Designing a minibinder against an Aquimarina SH3 domain-containing protein

A surface that mixes aromatic and aliphatic side chains with many carboxylates poses a chemical problem: a binder has to cover the nonpolar parts without stripping water from charges it cannot compensate. This site, on an SH3 domain-containing protein from Aquimarina, spreads that mixture across strands and loops. All structures here are computed, and every verdict on binding comes from a prediction about the interface, not from a measurement.

Target sequence: MKKILNLTLLIIIWNNVSYAQNKKCNSFEVWIDDDKGEFTNIRAEPNGTIIFKINHKNYNNWGYLVNVIDSKNGWLKINNITGMDECEISNFEGWIHTSVVGITTTHDIYLLDEPNGKRLLKIIGETLEHFKVLDEADGEKLIEIKGEKINHFKIIDIDCNWMKIKTKKGSGWVQSEKLCGNPVTTCP

Starting binder, 66 residues: MNLSGEPISTGERQRALRPAAQYLGVEELRKQPQQIVKRGDILYTYIAFPDDPDRRIVIELDLNEQ

This is the structural model for those sequences.
Amino acid sequence: MKKILNLTLLIIIWNNVSYAQNKKCNSFEVWIDDDKGEFTNIRAEPNGTIIFKINHKNYNNWGYLVNVIDSKNGWLKINNITGMDECEISNFEGWIHTSVVGITTTHDIYLLDEPNGKRLLKIIGETLEHFKVLDEADGEKLIEIKGEKINHFKIIDIDCNWMKIKTKKGSGWVQSEKLCGNPVTTCP
Amino acid sequence: MNLSGEPISTGERQRALRPAAQYLGVEELRKQPQQIVKRGDILYTYIAFPDDPDRRIVIELDLNEQ
């Protein structure tokens, strides 16, 4: 066996590993959706030691967002905590369980059986909502809000830029870019 | 507007704050105190203006409509 062939095989393996590691998976925001107790825990490792507690009953920041950068076996790696009022709160890495986060959409979406797979069902997300407003400076009026529907999705699994979500109509995969994590400000 | 409220879920809070942010704008809503009160199936969002005490806003959301 020639040394040149062995070196060429090692170079091919090295390049394939480097190419796979360069595949970009975008981060995305999710909101803290935890109504039990007083705190949502952030951990050093999946199911590990608690390193930070979010007081999810404190709404001075309208609620909380975390920026997801990785996932493992139902745990999400995060690197930032912000308020829904867009104020930065903390900047560190930690892990949270998917059961304490939520996500939504203001657009119609299809849930797939796998990433880039077959369509299973459609979720109607684009709606109009009406609210009664009494403003003492401006009187009573009905306002119309485009795009918000009360669809709170739980995240079941993540594969790079794909999320498997659970809805009232069923579960399936959707691109994370079709979802949004701040229904108060950035969801159109 | 001294209403005792039932427990409010995170999702209900988001639903109440979204129309407030649309009506006032995010920057203005950040400056003003707000309180969200749930009574039965209606969320009431009260917004006060400390620099204009004659102005108040109440936004009603009927959780069963829409």

The binder meets the site with two helices and its third strand, which pairs with the target's backbone. Each mutant is made from, and compared with, the baseline, meaning the best design so far.

1. Q14T, in the first helix, leaves predicted binding about the same. Glutamine lies against target W31, M84, P183 and V184, while the shorter threonine reaches only M84 and P183. The extra reach seems dispensable here, but nothing is gained, and the starting design remains the baseline.

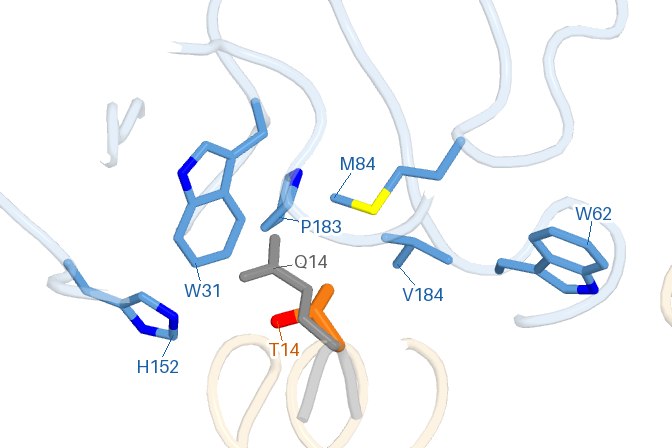
Q14T, with the old side chain gray, the new one orange, and target residues including W31, M84 and P183 blue. These views use one predicted model apiece and draw its polar contacts as dashes; the text goes by what most predictions agree on, which may be fewer bonds.

2. A21V, in the same helix, makes no clear difference in silico. Alanine only grazes target V184, whereas valine meets W62 and T185. Elsewhere, binder R30 loses its salt bridge to target E86. The replacement is not kept.

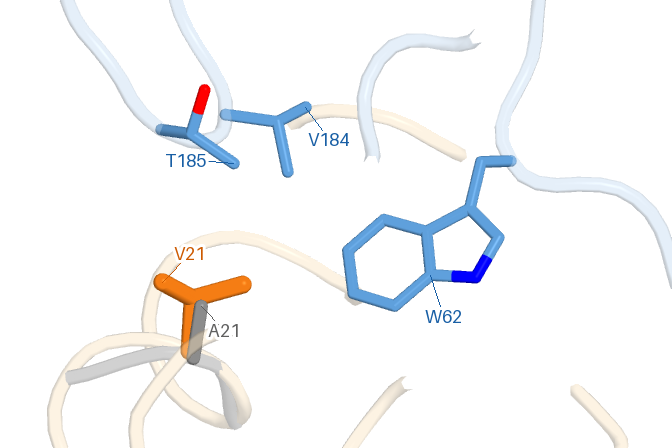
A21V beside target W62, V184 and T185.

3. R18F, also in the first helix, is disfavored by the calculation. Arginine pairs with target E148 and hydrogen-bonds to the backbone of K146, P183 and C187. Phenylalanine trades these for packing against target I145, G147 and V184. Other contacts shift too, suggesting that the rigid ring is awkward to accommodate.

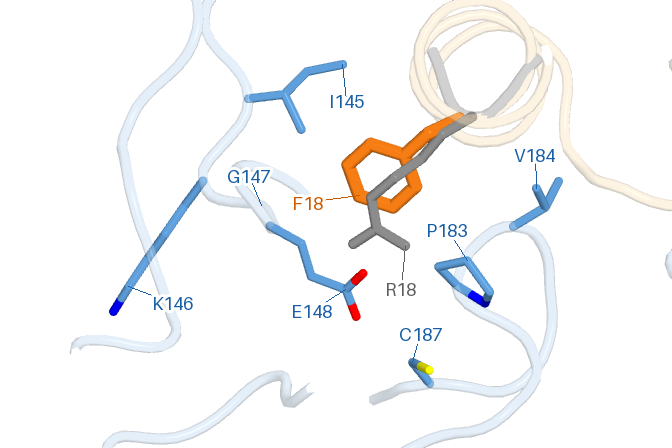
R18F among target I145, G147, E148, P183 and V184.

4. R30I, in the second helix, underperforms in silico. Isoleucine still touches target W62 and D85 but cannot make arginine's hydrogen bond to the D85 backbone or its salt bridge to E86. Mutant 2 loses that bridge without penalty, so the trouble may instead be a nonpolar group beside an acidic loop.

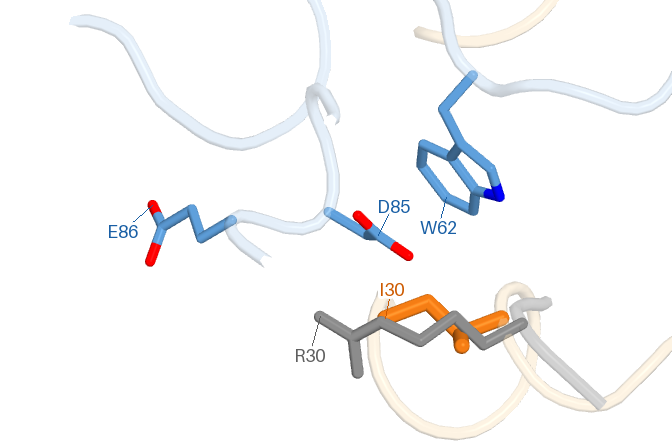
R30I with target W62, D85 and E86.

5. Combining R30M with I57L, in the third strand, is expected to reduce affinity. Methionine retains only the contact with target W62. Leucine sits against target D135 as isoleucine does, although nearby binder I59 comes away from target V133. Either replacement could be responsible.

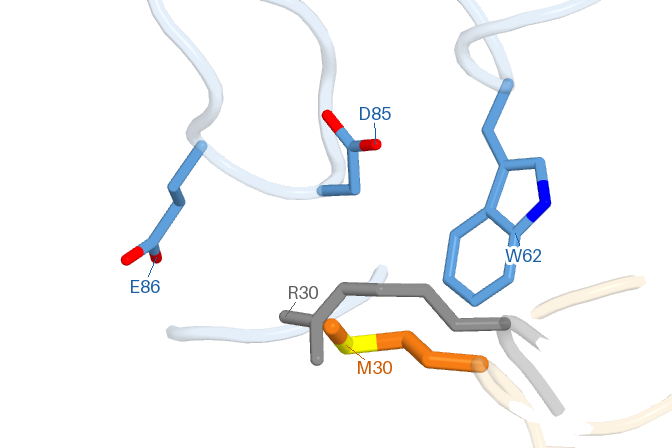
R30M next to target W62, D85 and E86.

6. P19A, in the first helix, outperforms the baseline in silico and takes its place. Proline rests on target F131 and I145, alanine on E129 and F131. Binder R15 now reaches target E129, and binder R18 exchanges a backbone partner, target C187, for T127. Alanine restores the amide hydrogen that proline lacks, which plausibly lets the helix settle better.

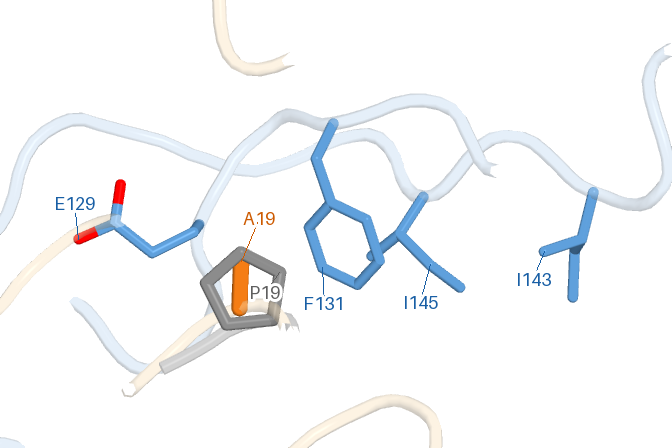
P19A near target E129, F131 and I145.

7. With A19D and the third-strand replacement L61V, the design is less likely to bind, by the model. Aspartate keeps the contact with target F131 but brings a negative charge close to E129, while valine gives up leucine's packing on that same glutamate. Repulsion is a reasonable explanation, though the two effects are not separated.

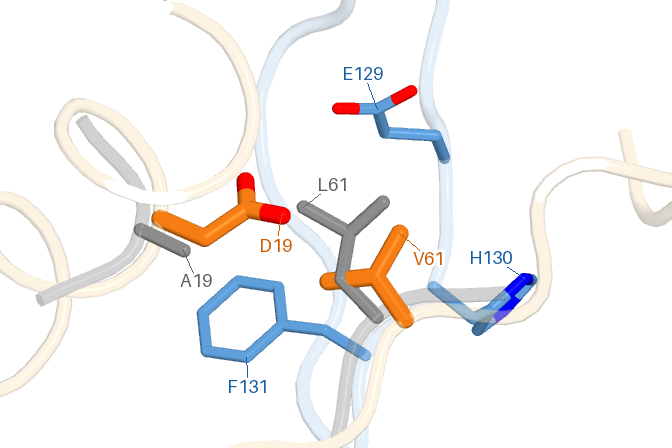
A19D and L61V with target E129, H130 and F131.

8. R15E with A21F, both in the first helix, is strongly disfavored by the calculation. Arginine's salt bridge to target E129 gives way to two neighboring carboxylates, and binder R18 loses its hold on target T127 and E129. Phenylalanine adds packing on target V184. Charge reversal is the obvious suspect, but the bulky ring may contribute.

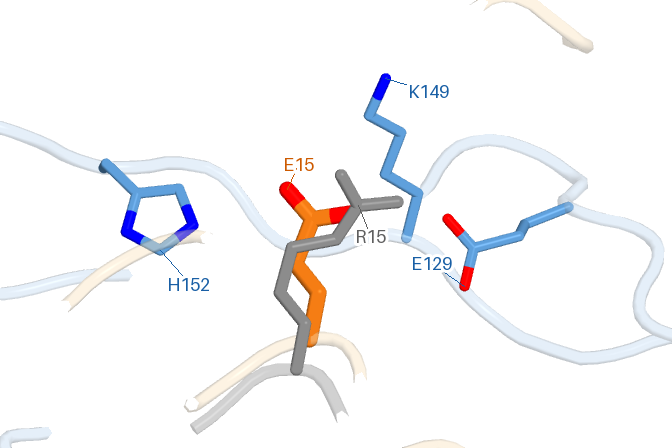
R15E beside target E129, K149 and H152.

9. The calculation is indifferent to A19T with L61T, and the baseline stands. Threonine at 19 touches target E129 and F131 just as alanine does. At 61, it leaves target E129 and only brushes H130 and F131. Leucine thus appears expendable, which points toward aspartate as the problem in mutant 7.

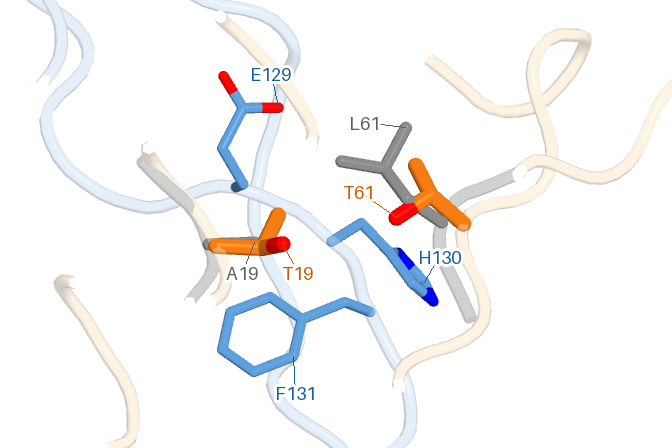
A19T and L61T near target E129, H130 and F131.

10. Y23I, late in the first helix, is expected to reduce affinity. Tyrosine spans a nonpolar patch of target F131, V133 and I143, and isoleucine falls short of I143. Binder R56 also loses its backbone pairing with target E136. Hydrophobic character alone seems insufficient without the ring's reach.

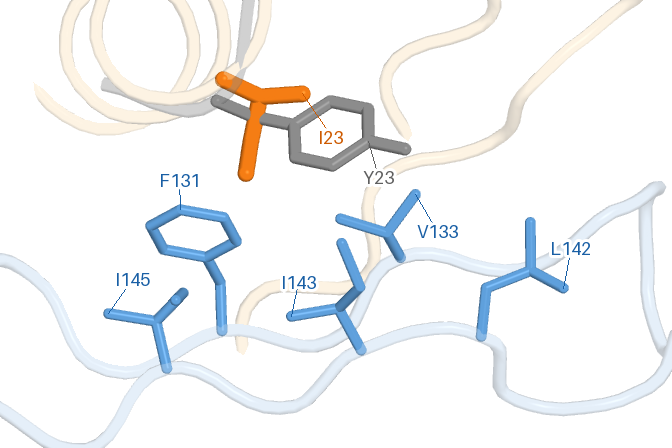
Y23I against target F131, V133 and I143.

11. L29S in the second helix, together with Q34F in a loop, underperforms by a wide margin in silico. Leucine leans on target W62, which serine hardly reaches. Phenylalanine turns glutamine's glancing contact with W62 into packing on target N60, N61 and W62. Losing the leucine may outweigh that addition, or the new ring may itself be unwelcome.

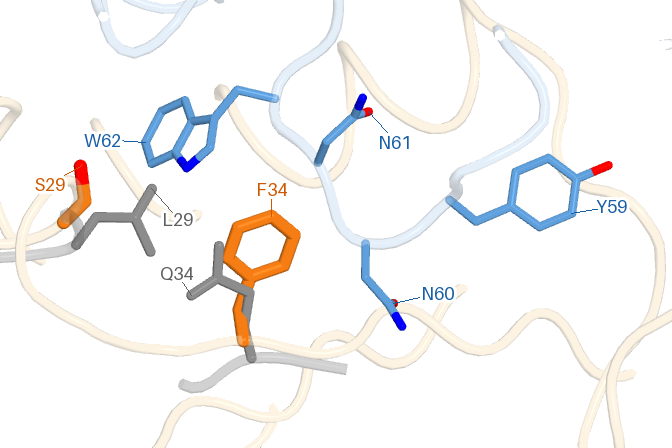
Q34F and L29S around target N60, N61 and W62.

12. R18L with V58S, in the third strand, leaves expected affinity about level, and neither is carried forward. Leucine forfeits arginine's hydrogen bonds but preserves packing on target E129, I150 and V184. Serine maintains the backbone pairing with target L134 and adds a hydrogen bond to E136. Packing may be much of arginine's job, unless serine is compensating.

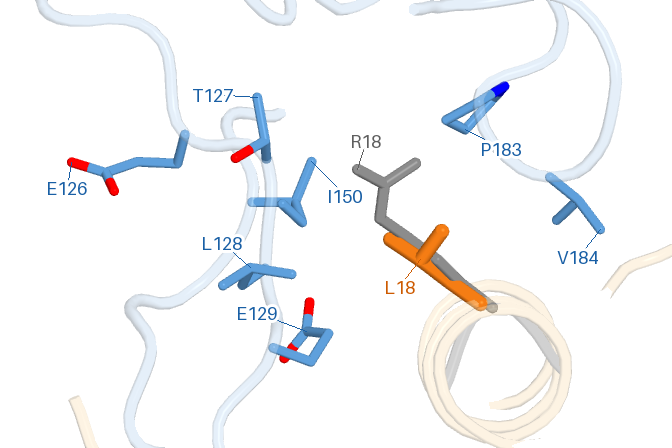
R18L among target T127, E129, I150, P183 and V184.

13. S9N in a loop and L17Y in the first helix make binding far less likely, by the model. Position 9 only skims target D35 with either side chain. Leucine at 17 fits against target W62 and V184, whereas tyrosine finds no stable contact. The larger ring probably does not fit, although it is not tested alone.

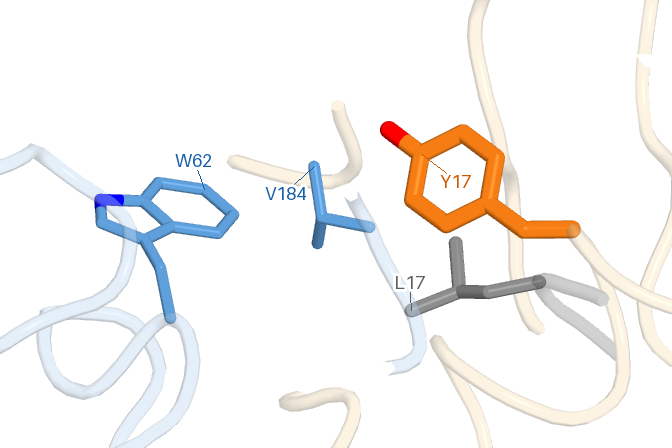
L17Y with target W62 and V184.

14. The calculation disfavors R18E. Glutamate still touches target P183 and V184, but loses the packing on I150 and the hydrogen bonds to the T127 and P183 backbone. Its carboxylate also sits near target E129, so repulsion plausibly adds to the cost.

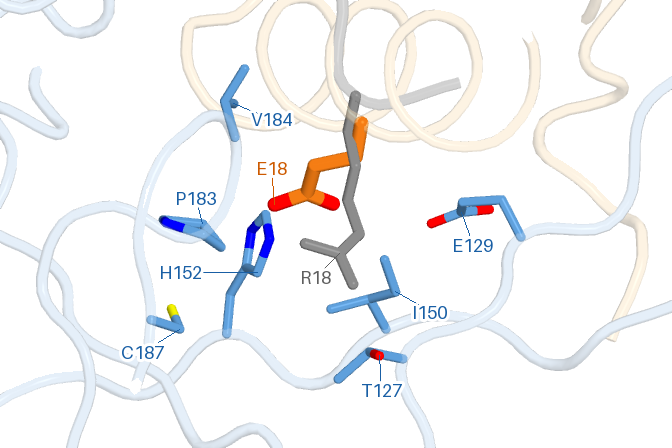
R18E near target T127, E129, I150 and P183.

15. Y23N with L61I underperforms in silico. Asparagine keeps target F131 but abandons V133 and I143, and binder R56 again loses its backbone bond to target E136. Isoleucine loosens leucine's contact with target E129. Given the tolerance at 61 in mutant 9, the missing tyrosine is the likelier cause.

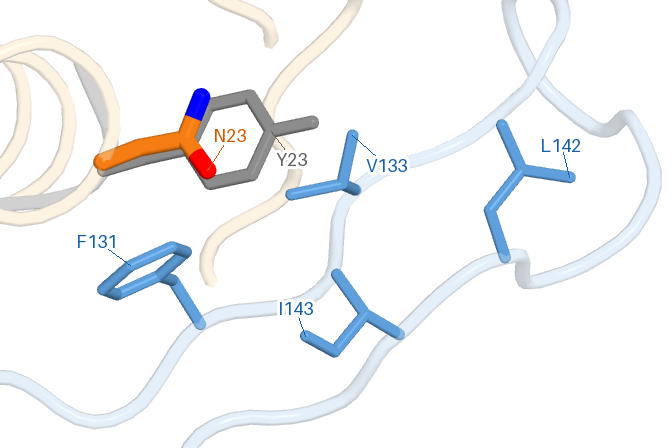
Y23N beside target F131, V133 and I143.

16. Q14L with R30E is expected to enhance affinity, and this mutant becomes the baseline. Leucine drops glutamine's hydrogen bond to target W31 but still covers W31, M84 and P183, a nonpolar cluster that should suit it. Glutamate stays on target W62 while losing arginine's bonds to D85 and E86, and binder R18 gains a hydrogen bond to the backbone of target E126. The contacts show no obvious benefit from glutamate, and neither replacement can be credited alone.

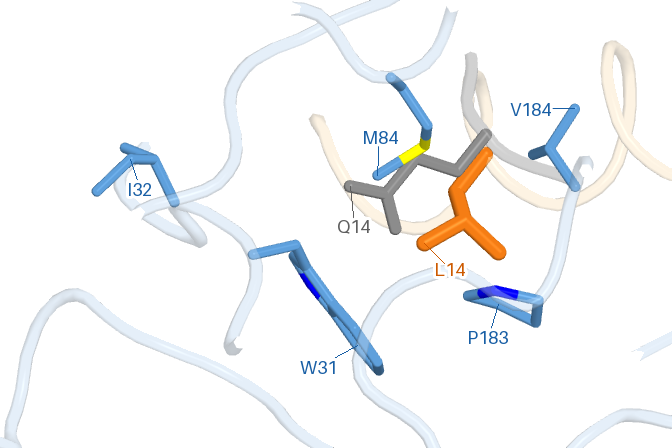
Q14L against target W31, M84 and P183.

17. Y23Q is heavily disfavored by the calculation. Tyrosine covers target F131, V133 and I143, but with glutamine the binder cannot be placed reliably, so there are no new contacts to interpret. A flexible amide is presumably a poor substitute for the ring on this patch.

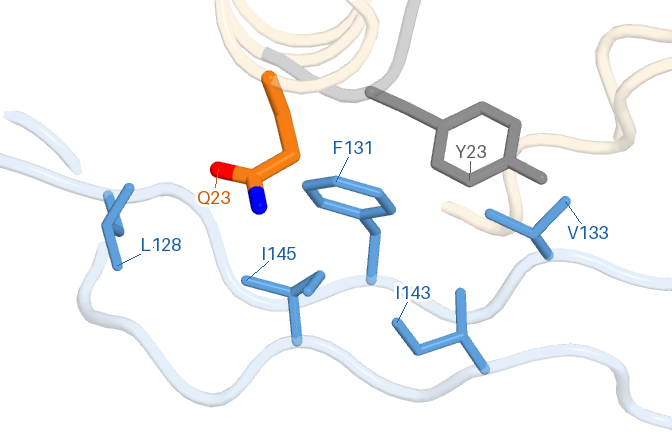
Y23Q laid onto the earlier design's pose, with target F131, V133 and I143.

18. E65A, in the C-terminal loop, performs much like the baseline in silico and is not kept. Both side chains touch target H130, suggesting that the carboxylate contributes little.

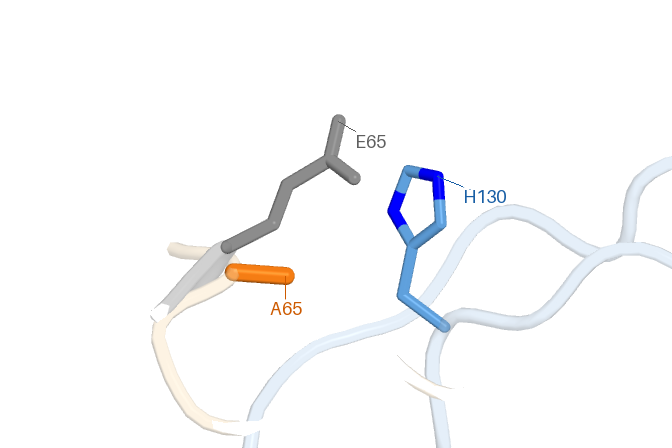
E65A next to target H130.

The best design overall is mutant 16, which carries Q14L, P19A and R30E. It far outperforms the starting binder in silico, and its interface is predicted with confidence.

Final sequence: MNLSGEPISTGERLRALRAAAQYLGVEELEKQPQQIVKRGDILYTYIAFPDDPDRRIVIELDLNEQ

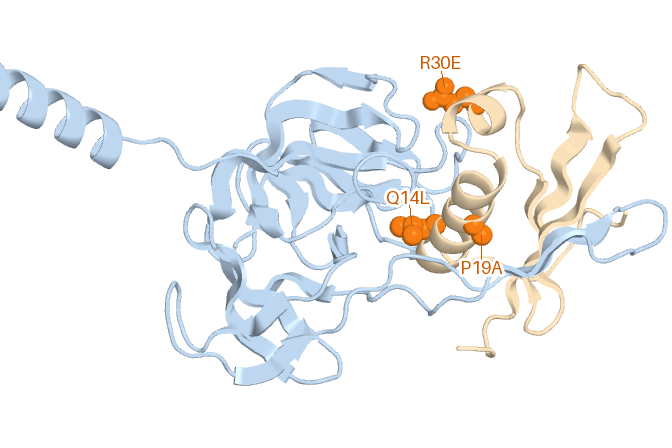
The final complex, with the target pale blue, the binder pale orange, and the side chains changed by Q14L, P19A and R30E as orange spheres.

The predictions favor a binder that covers this target's nonpolar patches with side chains of suitable shape. The clearest case is tyrosine at binder position 23, over target F131, V133 and I143, where every smaller substitute tried fares worse. Paired replacements also point to leucines at binder 17 and 29 against target W62. At binder 19, alanine is preferred to proline. Leucine at 14, on target W31, M84 and P183, is favored together with glutamate at 30, whereas the mutants with nonpolar residues at 30 are not.

On the polar side, the calculation favors keeping binder R15 paired with target E129, a side chain at 18 that packs as arginine or perhaps leucine does, and the backbone bonds from binder 56, 58 and 60 to target E136, L134 and K132. Binder positions 61 and 65 look more permissive. The changes to avoid, by the model, are aromatic rings at binder 17 or 18, a small polar residue at 29, and acidic side chains at 15, 18 or 19, all of which would face the carboxylate of target E129.